The binding site on the ribosome maturation factor RimM from Chromohalobacter salexigens mixes aromatic and aliphatic side chains with acidic ones, spread over strands, loops and a little helix. A binder has to cover the greasy parts while leaving charges and backbone polar groups either paired or in water.

Target sequence: MSHETGGADTAQDDEHVVLGRLTSPYGVKGWLKVYSYTSPIEGIFEHAEWVLSKRGERRACKLSQGRPHGKGLVASLEGISSRELAEQWAGADILLPKQALPALAPGDYYWYQLEGLRVETLDGECLGQVNYLFETGANDVLVIRPSEASLDERERLLPFLPDDVIRQVDLDAGRMIVDWDPEF

Starting design, a 70-residue minibinder with an N-terminal loop and two helices: RIGFRLGPGLPLEELGPSDAQRAELESLISEIKEVRARAESPADARRLRRLYARLVALVAEILREYEASR

Here is the predicted structure of the unmutated complex.
Amino acid sequence: MSHETGGADTAQDDEHVVLGRLTSPYGVKGWLKVYSYTSPIEGIFEHAEWVLSKRGERRACKLSQGRPHGKGLVASLEGISSRELAEQWAGADILLPKQALPALAPGDYYWYQLEGLRVETLDGECLGQVNYLFETGANDVLVIRPSEASLDERERLLPFLPDDVIRQVDLDAGRMIVDWDPEF
Amino acid sequence: RIGFRLGPGLPLEELGPSDAQRAELESLISEIKEVRARAESPADARRLRRLYARLVALVAEILREYEASR
């Protein structure tokens, strides 16, 4: 039911977020292809100290170099200097401690903070829970999956527009209140 | 100003929208940006709501078609 997060699993805890994945070896010197979850995708390189997670194993590692390659990214990590070592860690999630994320201005949120929130209309009708978000070039869009408490079984898409469509975000209560017509 | 995106993003272009859908997306995105930059009246706010509703509906169509083709 949850959206695909590039292999994020139950090993992710409340203290870390998944920032991306190492997908496959690149070359013979230990470089790896990276699938980034940041926007823009190069933002993953703003964080030099990663935690790799694969099959319940974790390894702190430091980014040595990172650069674009084609439509994706490649990275070199300290201590991963051969294709054999790269193959060992291919498929790993790239985790970052939540404390390493910069603080956001009031009213701005990281997407992980919004995922899972119960979404209610101004009239108290439950639309479901935030499943995931994506961008359109104009604004972010919330994808709301139905839940046991929801009005019906419809998936709904809503524009993430603070102080317009989004009337309240209460992270402690796990709730978002929206001004949106459920029939849309 | 939107927050950092820390989940799998899928660009709309990779969902395979038709030429007509691409043209409408471009037009909607352009108009939303123009109206938002000058939005000073309740009429502008209402127009933005209609544009956002149409954008969301179009994205939902593209997603449904993408899922049906997998």
């Amino acid at each position: 039911m949850s959206h695909e997060t590039g292999g994020a699993d139950t090993a992710q805890d409340d203290e870390h977020v998944v920032l991306g994945r190492l997908t496959s070896p690149y070359g013979v010197k230990g470089w790896l292809k990276v699938y980034s979850y940041t926007s823009p995708i190069e933002g993953i390189f703003e964080h030099a100290e990663w935690v790799l997670s694969k099959r319940g194993e974790r390894r702190a590692c430091k980014l040595s170099q990172g650069r674009p390659h084609g439509k994706g990214l490649v990275a070199s990590l300290e201590g991963i200097s051969s294709r054999e070592l790269a193959e060992q860690w291919a498929g790993a999630d790239i985790l970052l401690p939540k404390q390493a994320l910069p603080a956001l201005a009031p009213g701005d949120y990281y997407w992980y903070q919004l995922e899972g929130l119960r979404v209610e209309t101004l009239d108290g009708e439950c639309l479901g829970q935030v499943n995931y978000l994506f961008e359109t070039g104009a604004n972010d869009v919330l994808v709301i999956r139905p839940s046991e408490a929801s009005l019906d079984e419809r998936e709904r898409l809503l524009p993430f527009l603070p102080d317009d469509v989004i009337r309240q975000v209460d992270l402690d209560a796990g709730r978002m209140i929206v001004d949106w017509d459920p029939e849309f | 100003r939107i927050g950092f995106r820390l989940g799998p993003g899928l660009p709309l272009e990779e969902l395979g929208p038709s030429d007509a859908q691409r043209a409408e997306l471009e037009s909607l995105i352009s108009e939303i940006k123009e109206v938002r930059a000058r939005a000073e009246s309740p009429a502008d706010a209402r127009r933005l709501r209609r544009l956002y509703a149409r954008l969301v509906a179009l994205v939902a169509e593209i997603l449904r078609e993408y899922e049906a083709s997998r």

Nothing here is measured: the structures and the effects on binding are all computed predictions. Each variant is built on the baseline, the best design up to that point.

Once Ile2Arg+Leu10Ser+Glu67Arg is introduced, the design is predicted to bind more tightly. None of the original residues has a steady target contact. Binder Arg2 and Ser10 only graze the surface, but Arg67, on helix 2, forms a hydrogen bond with target Tyr132 and a salt bridge with Glu155. That charge reversal is a plausible source of the gain, though it is not tested alone. All three mutations enter the baseline.

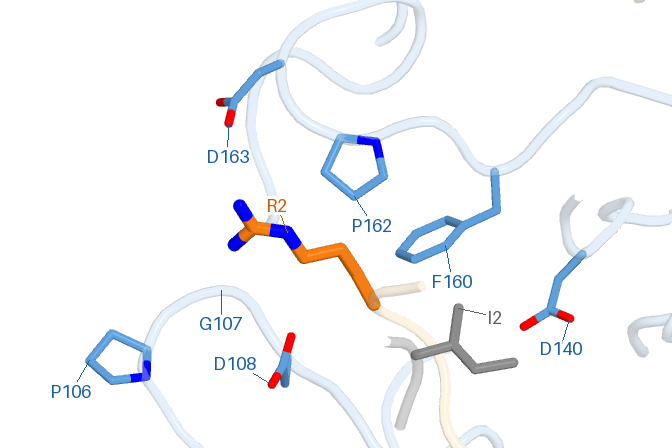
Ile2Arg near target Asp108 and Phe160, with the old side chain gray, the new one orange and target residues blue. The close-ups each come from a single predicted structure, whose polar contacts are dashed; a bond that most other predictions lack is treated as absent in the text.

Looking at Leu6Asn, the predicted effect on binding is neutral. Binder Leu6 nestles among target Val17, Leu19, Thr38, Leu101 and Tyr110, whereas asparagine meets Val17 and Tyr112. A new hydrogen bond from binder Arg5 to the backbone of target Ser36 may offset the lost hydrophobic contact. Leu6 stays.

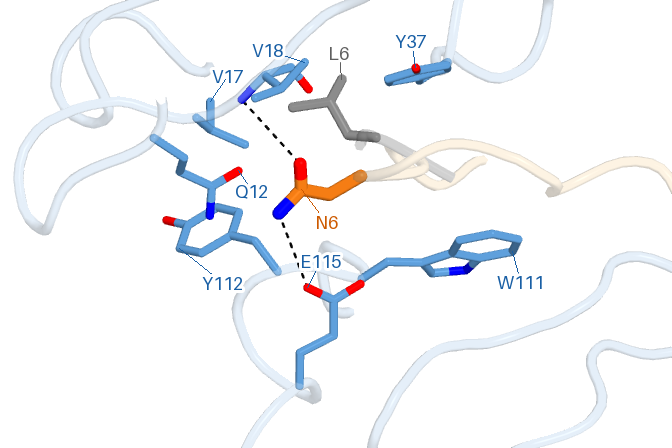
Leu6Asn with target Val17, Trp111 and Tyr112.

Relative to the baseline, Arg5Lys+Gly7Trp+Arg70Leu makes the modelled interaction neither stronger nor weaker. Binder Lys5 keeps target Trp111 and adds Ser39 and Glu135. Binder Trp7 gives up glycine's backbone hydrogen bond to target Val18 and merely brushes Tyr37 and Glu115, while position 70 stays out of contact. Gains and losses may cancel, and none of these mutations is kept.

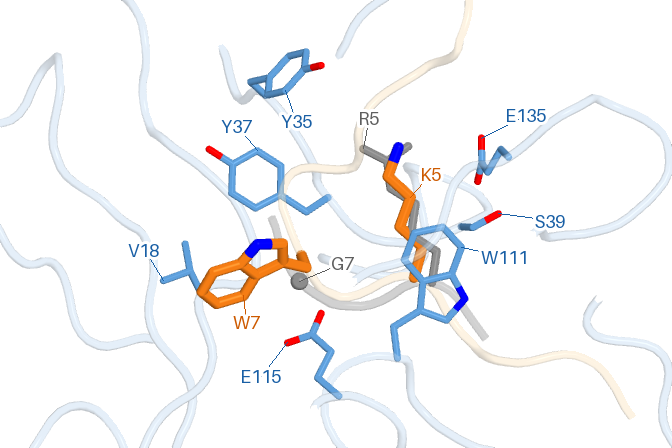
Arg5Lys and Gly7Trp with target Tyr37, Ser39, Trp111 and Glu135.

The modelled interface after Arg2Glu+Pro8Ile+Val56Ala is plausibly as stable as before. On binder helix 2, Val56 spans target Leu157, Leu158 and Pro159, but the shorter alanine reaches only Leu158. In the binder loop, Glu2 has no steady partner and Ile8 makes only glancing contacts. New contacts from binder Leu12 and Arg49 perhaps compensate. The baseline is unchanged.

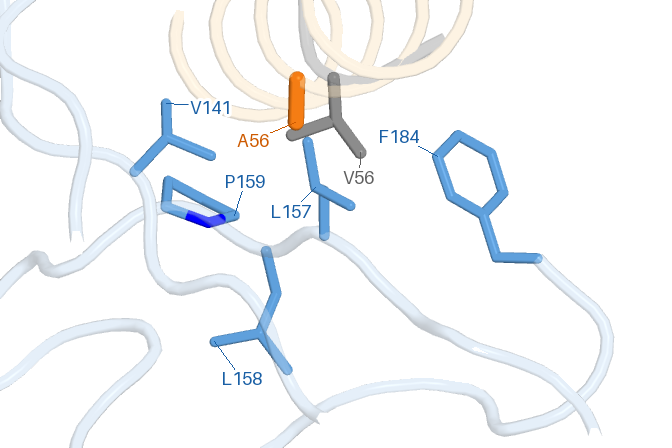
Val56Ala with target Leu157, Leu158 and Pro159.

With Phe4Met+Arg5Leu+Arg36Ile introduced, the predicted affinity falls. Binder Phe4 lies against target Leu104, Asp108 and Tyr110, with backbone hydrogen bonds to Tyr109 and Trp111. Methionine meets target Leu101 and Tyr110 without those bonds, and the binder shifts position. Binder Leu5 still touches target Trp111, while Ile36 on helix 1 lacks arginine's hydrogen bond to the backbone of target Ala138. A loosened loop may explain the drop, and the variant is set aside.

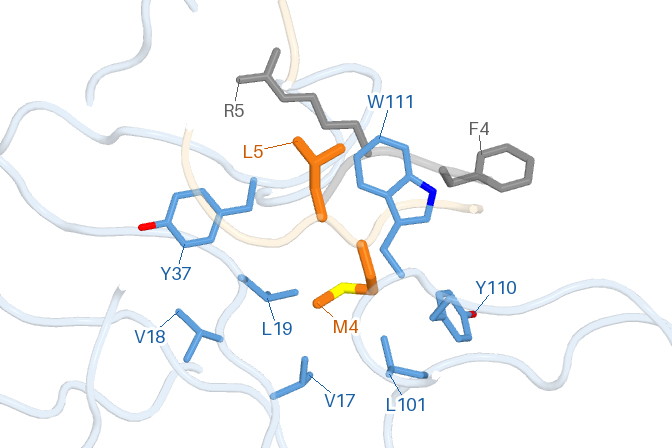
Phe4Met and Arg5Leu near target Leu101, Tyr110 and Trp111, with the old binder laid onto the new pose.

Once Leu12Ile is introduced, the design is expected to bind neither more tightly nor more weakly. Binder Leu12 skims target Phe134 and Glu135, and with isoleucine the loop forms a backbone hydrogen bond to Glu135. Binder Val59 meanwhile loses target Phe134, which may even the balance. The mutation is not adopted here.

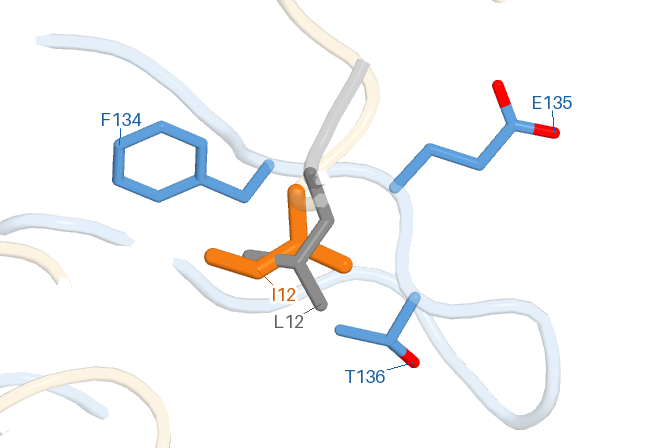
Leu12Ile with target Phe134, Glu135 and Thr136.

For Arg36Lys, the computed verdict is neutral. The shorter lysine loses the hydrogen bond to the backbone of target Ala138, and binder Phe4 exchanges some of its neighbors. This suggests that the bond matters little, and that the earlier drop with Phe4Met+Arg5Leu+Arg36Ile owes more to the loop. Arg36 remains.

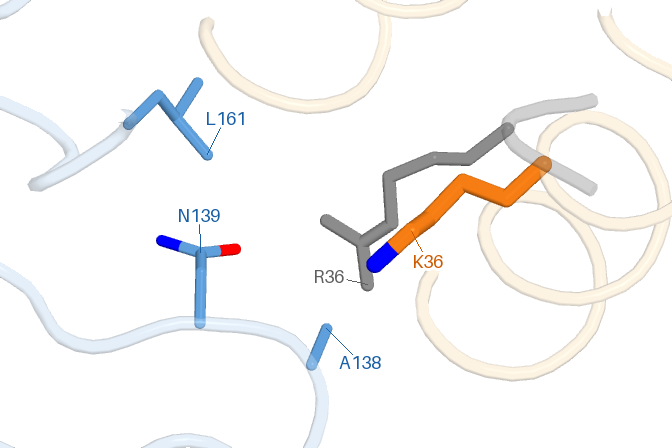
Arg36Lys with target Ala138, Asn139 and Leu161.

Relative to the baseline, Phe4Ile+Pro8Leu+Leu15Phe makes the predicted interaction weaker. Binder Ile4 keeps the backbone hydrogen bonds but loses target Asp108. Binder Leu8 trades target Tyr37 for Tyr132 and Glu115, hydrogen bonding to the latter through its backbone, and position 15 stays against target Phe134. Binder Val56 also loses target Leu158. These modest changes do not clearly explain the result, and the baseline stands.

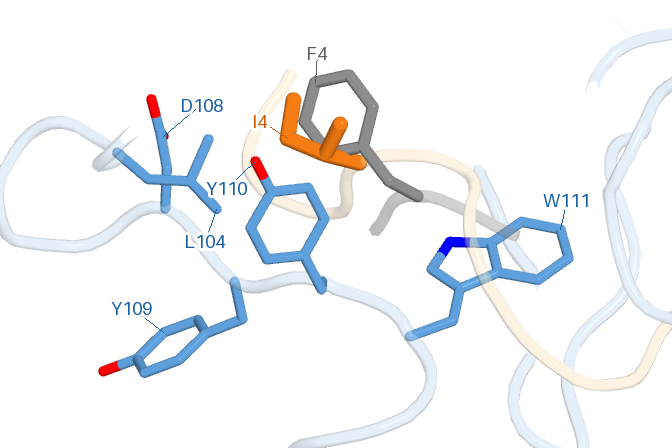
Phe4Ile with target Leu104, Asp108 and Tyr110.

After Ser10Pro, the computed interface is plausibly just as stable. The proline ring rests on target Phe134, which serine only grazes, and binder Leu12 and Arg49 pick up contacts with target Thr136 and Asp179, respectively. The contacts do not show why this brings no benefit. Ser10 is retained.

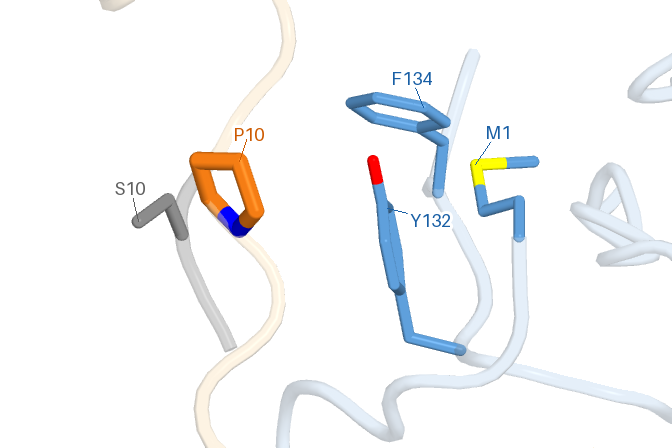
Ser10Pro with target Tyr132 and Phe134.

With Ala53Glu introduced, the predicted affinity rises. Ala53, on binder helix 2, touches only target Phe184, while glutamate reaches Trp180 as well. Its methylene groups can plausibly lie against the rings and leave the carboxylate in water. Binder Arg49 also ceases to sit near the like charge of target Arg167, although binder Phe4 loses target Leu104 and Asp108. Glu53 joins the baseline.

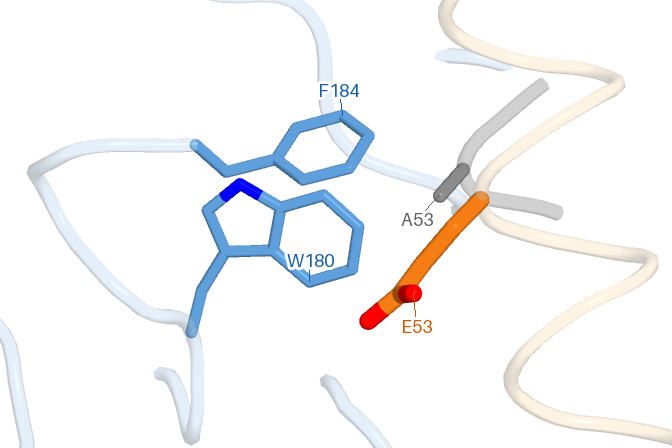
Ala53Glu with target Trp180 and Phe184.

Once Gly3Ser+Pro8Glu+Leu12Ile is introduced, the design becomes a tighter binder in the prediction. Binder Ser3 stays peripheral, but Glu8 hydrogen bonds to target Glu115 through its backbone, which has the NH that proline lacks. Binder Ile12 fits against target Phe134 and Thr136 and pairs with the backbone of Glu135. Further backbone bonds link binder Leu6 to target Tyr112, and binder Ser10 to target Leu133 and Glu135. Since Leu12Ile alone is neutral on an earlier baseline, the gain may reflect the whole loop settling into place. All three mutations are carried forward.

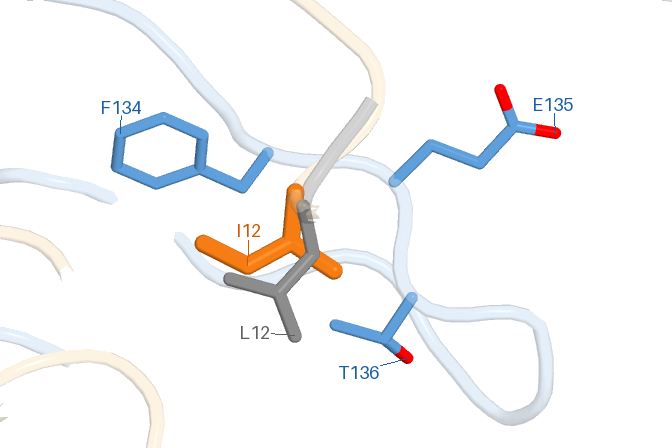
Leu12Ile beside target Phe134, Glu135 and Thr136.

Looking at Glu14Met+Arg49Tyr+Ala60Leu, the predicted verdict is strongly unfavorable. Binder Met14 loses glutamate's hydrogen bond and contact with target Tyr35. Binder Tyr49 gives up the salt bridge to target Asp164 for a faint touch on Trp180. Binder Leu60 sits more firmly on target Leu157, but Ile12 and Glu53 lose target Thr136 and Trp180, respectively. The missing polar pairs are likely contributors, though their effects cannot be separated. The variant is dropped.

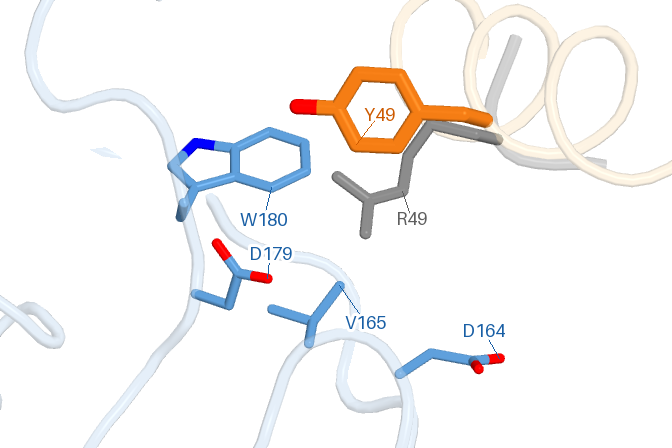
Arg49Tyr with target Asp164, Asp179 and Trp180.

Relative to the baseline, Gly7His makes the modelled interaction weaker. Histidine hydrogen bonds to target Glu115, which glycine only brushes. However, the backbone bonds from binder Leu6, Glu8 and Ser10 to target Tyr112, Glu115 and Leu133 disappear, so the side chain seems to disturb the loop's fit. Tryptophan is tolerated here in an earlier combination, on a baseline without those bonds. Gly7 stays.

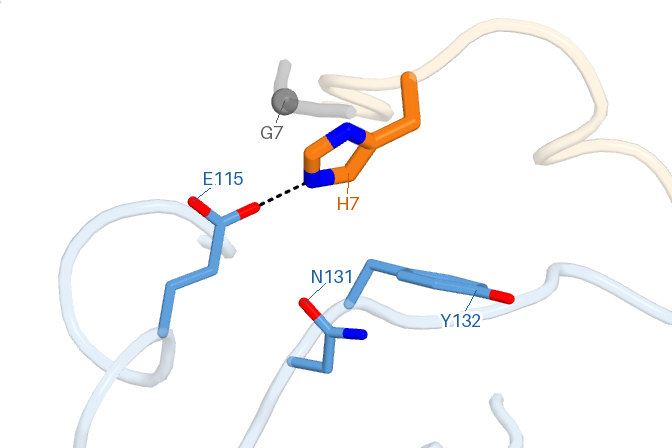
Gly7His near target Glu115 and Tyr132, with the old binder laid onto the new pose.

The predicted interface after Ile12Phe is plausibly far less stable. Phenylalanine loses isoleucine's hold on target Phe134 and Thr136, and neither it nor binder Ser10 pairs with the backbone of target Glu135. Leucine and isoleucine are both accommodated here, so the ring is probably too bulky to let the backbones meet. Ile12 is kept.

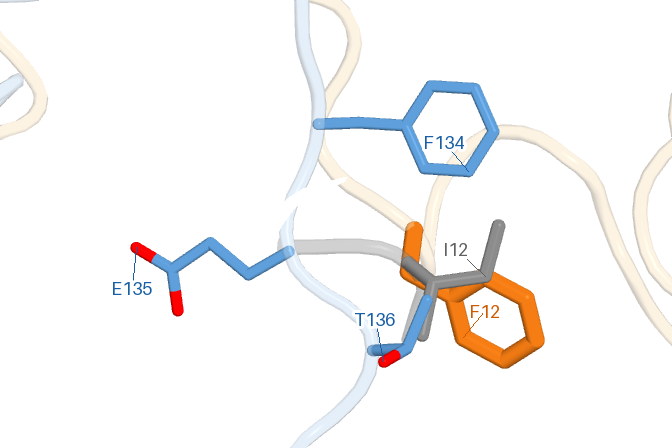
Ile12Phe with target Phe134, Glu135 and Thr136.

With Phe4Gly+Leu6Arg+Gly9Pro introduced, the computed affinity falls. Binder Gly4 loses target Tyr110, and binder Arg6 leaves the target's Val17, Leu19 and Leu101 cluster for a light touch on Glu135. Position 9 makes only glancing contacts before and after. The binder shifts, and its Arg1 takes up target Leu104, Tyr109 and Tyr110, but the backbone bonds of binder positions 6, 8 and 10 are gone. Lost hydrophobic anchors and proline's rigidity may both contribute. The baseline stands.

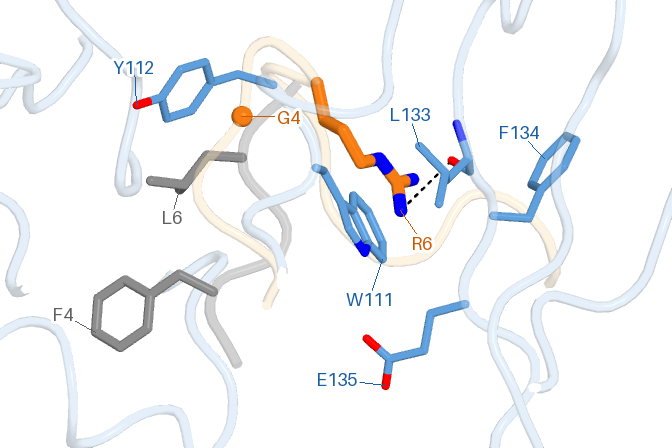
Leu6Arg and Phe4Gly near target Trp111, Tyr112 and Glu135, with the old binder laid onto the new pose.

The best design overall carries Ile2Arg+Gly3Ser+Pro8Glu+Leu10Ser+Leu12Ile+Ala53Glu+Glu67Arg. It is predicted to bind far better than the start, and its interface is modelled with confidence.

Final sequence: RRSFRLGEGSPIEELGPSDAQRAELESLISEIKEVRARAESPADARRLRRLYERLVALVAEILREYRASR

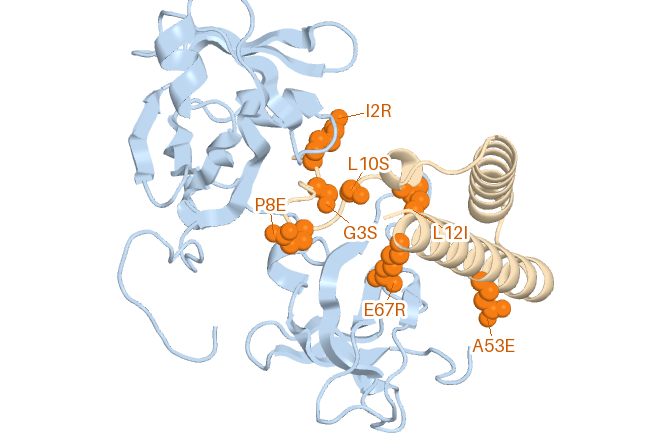
The final complex, with the target pale blue, the binder pale orange and side chains that differ from the start as orange spheres.

The predictions favor a binder loop whose backbone, at positions 6, 8, 10 and 12, hydrogen bonds to target Tyr112, Glu115, Leu133 and Glu135. That arrangement goes with glycine at 7, a free backbone NH at 8 and an aliphatic residue such as isoleucine at 12. Binder Phe4 and Leu6 cover the patch around target Tyr110. Every variant replacing Phe4 fares worse, though always alongside other mutations, whereas position 6 tolerates asparagine on an earlier baseline.

On binder helix 2, the favored design sets Val56, Val59 and Leu63 over the hydrophobic surface of target Phe134, Val141, Leu157 and Pro159, and extends glutamate from position 53 to target Trp180 and Phe184. Binder Arg49 and Arg67 flank this core and pair with target Asp164 and Glu155, while binder Glu14, in the loop, bonds to target Tyr35. The predictions argue against an aromatic ring at 12, against removing the polar residues at 14 and 49 together, and against gaining a side-chain contact at the expense of the loop's backbone hydrogen bonds.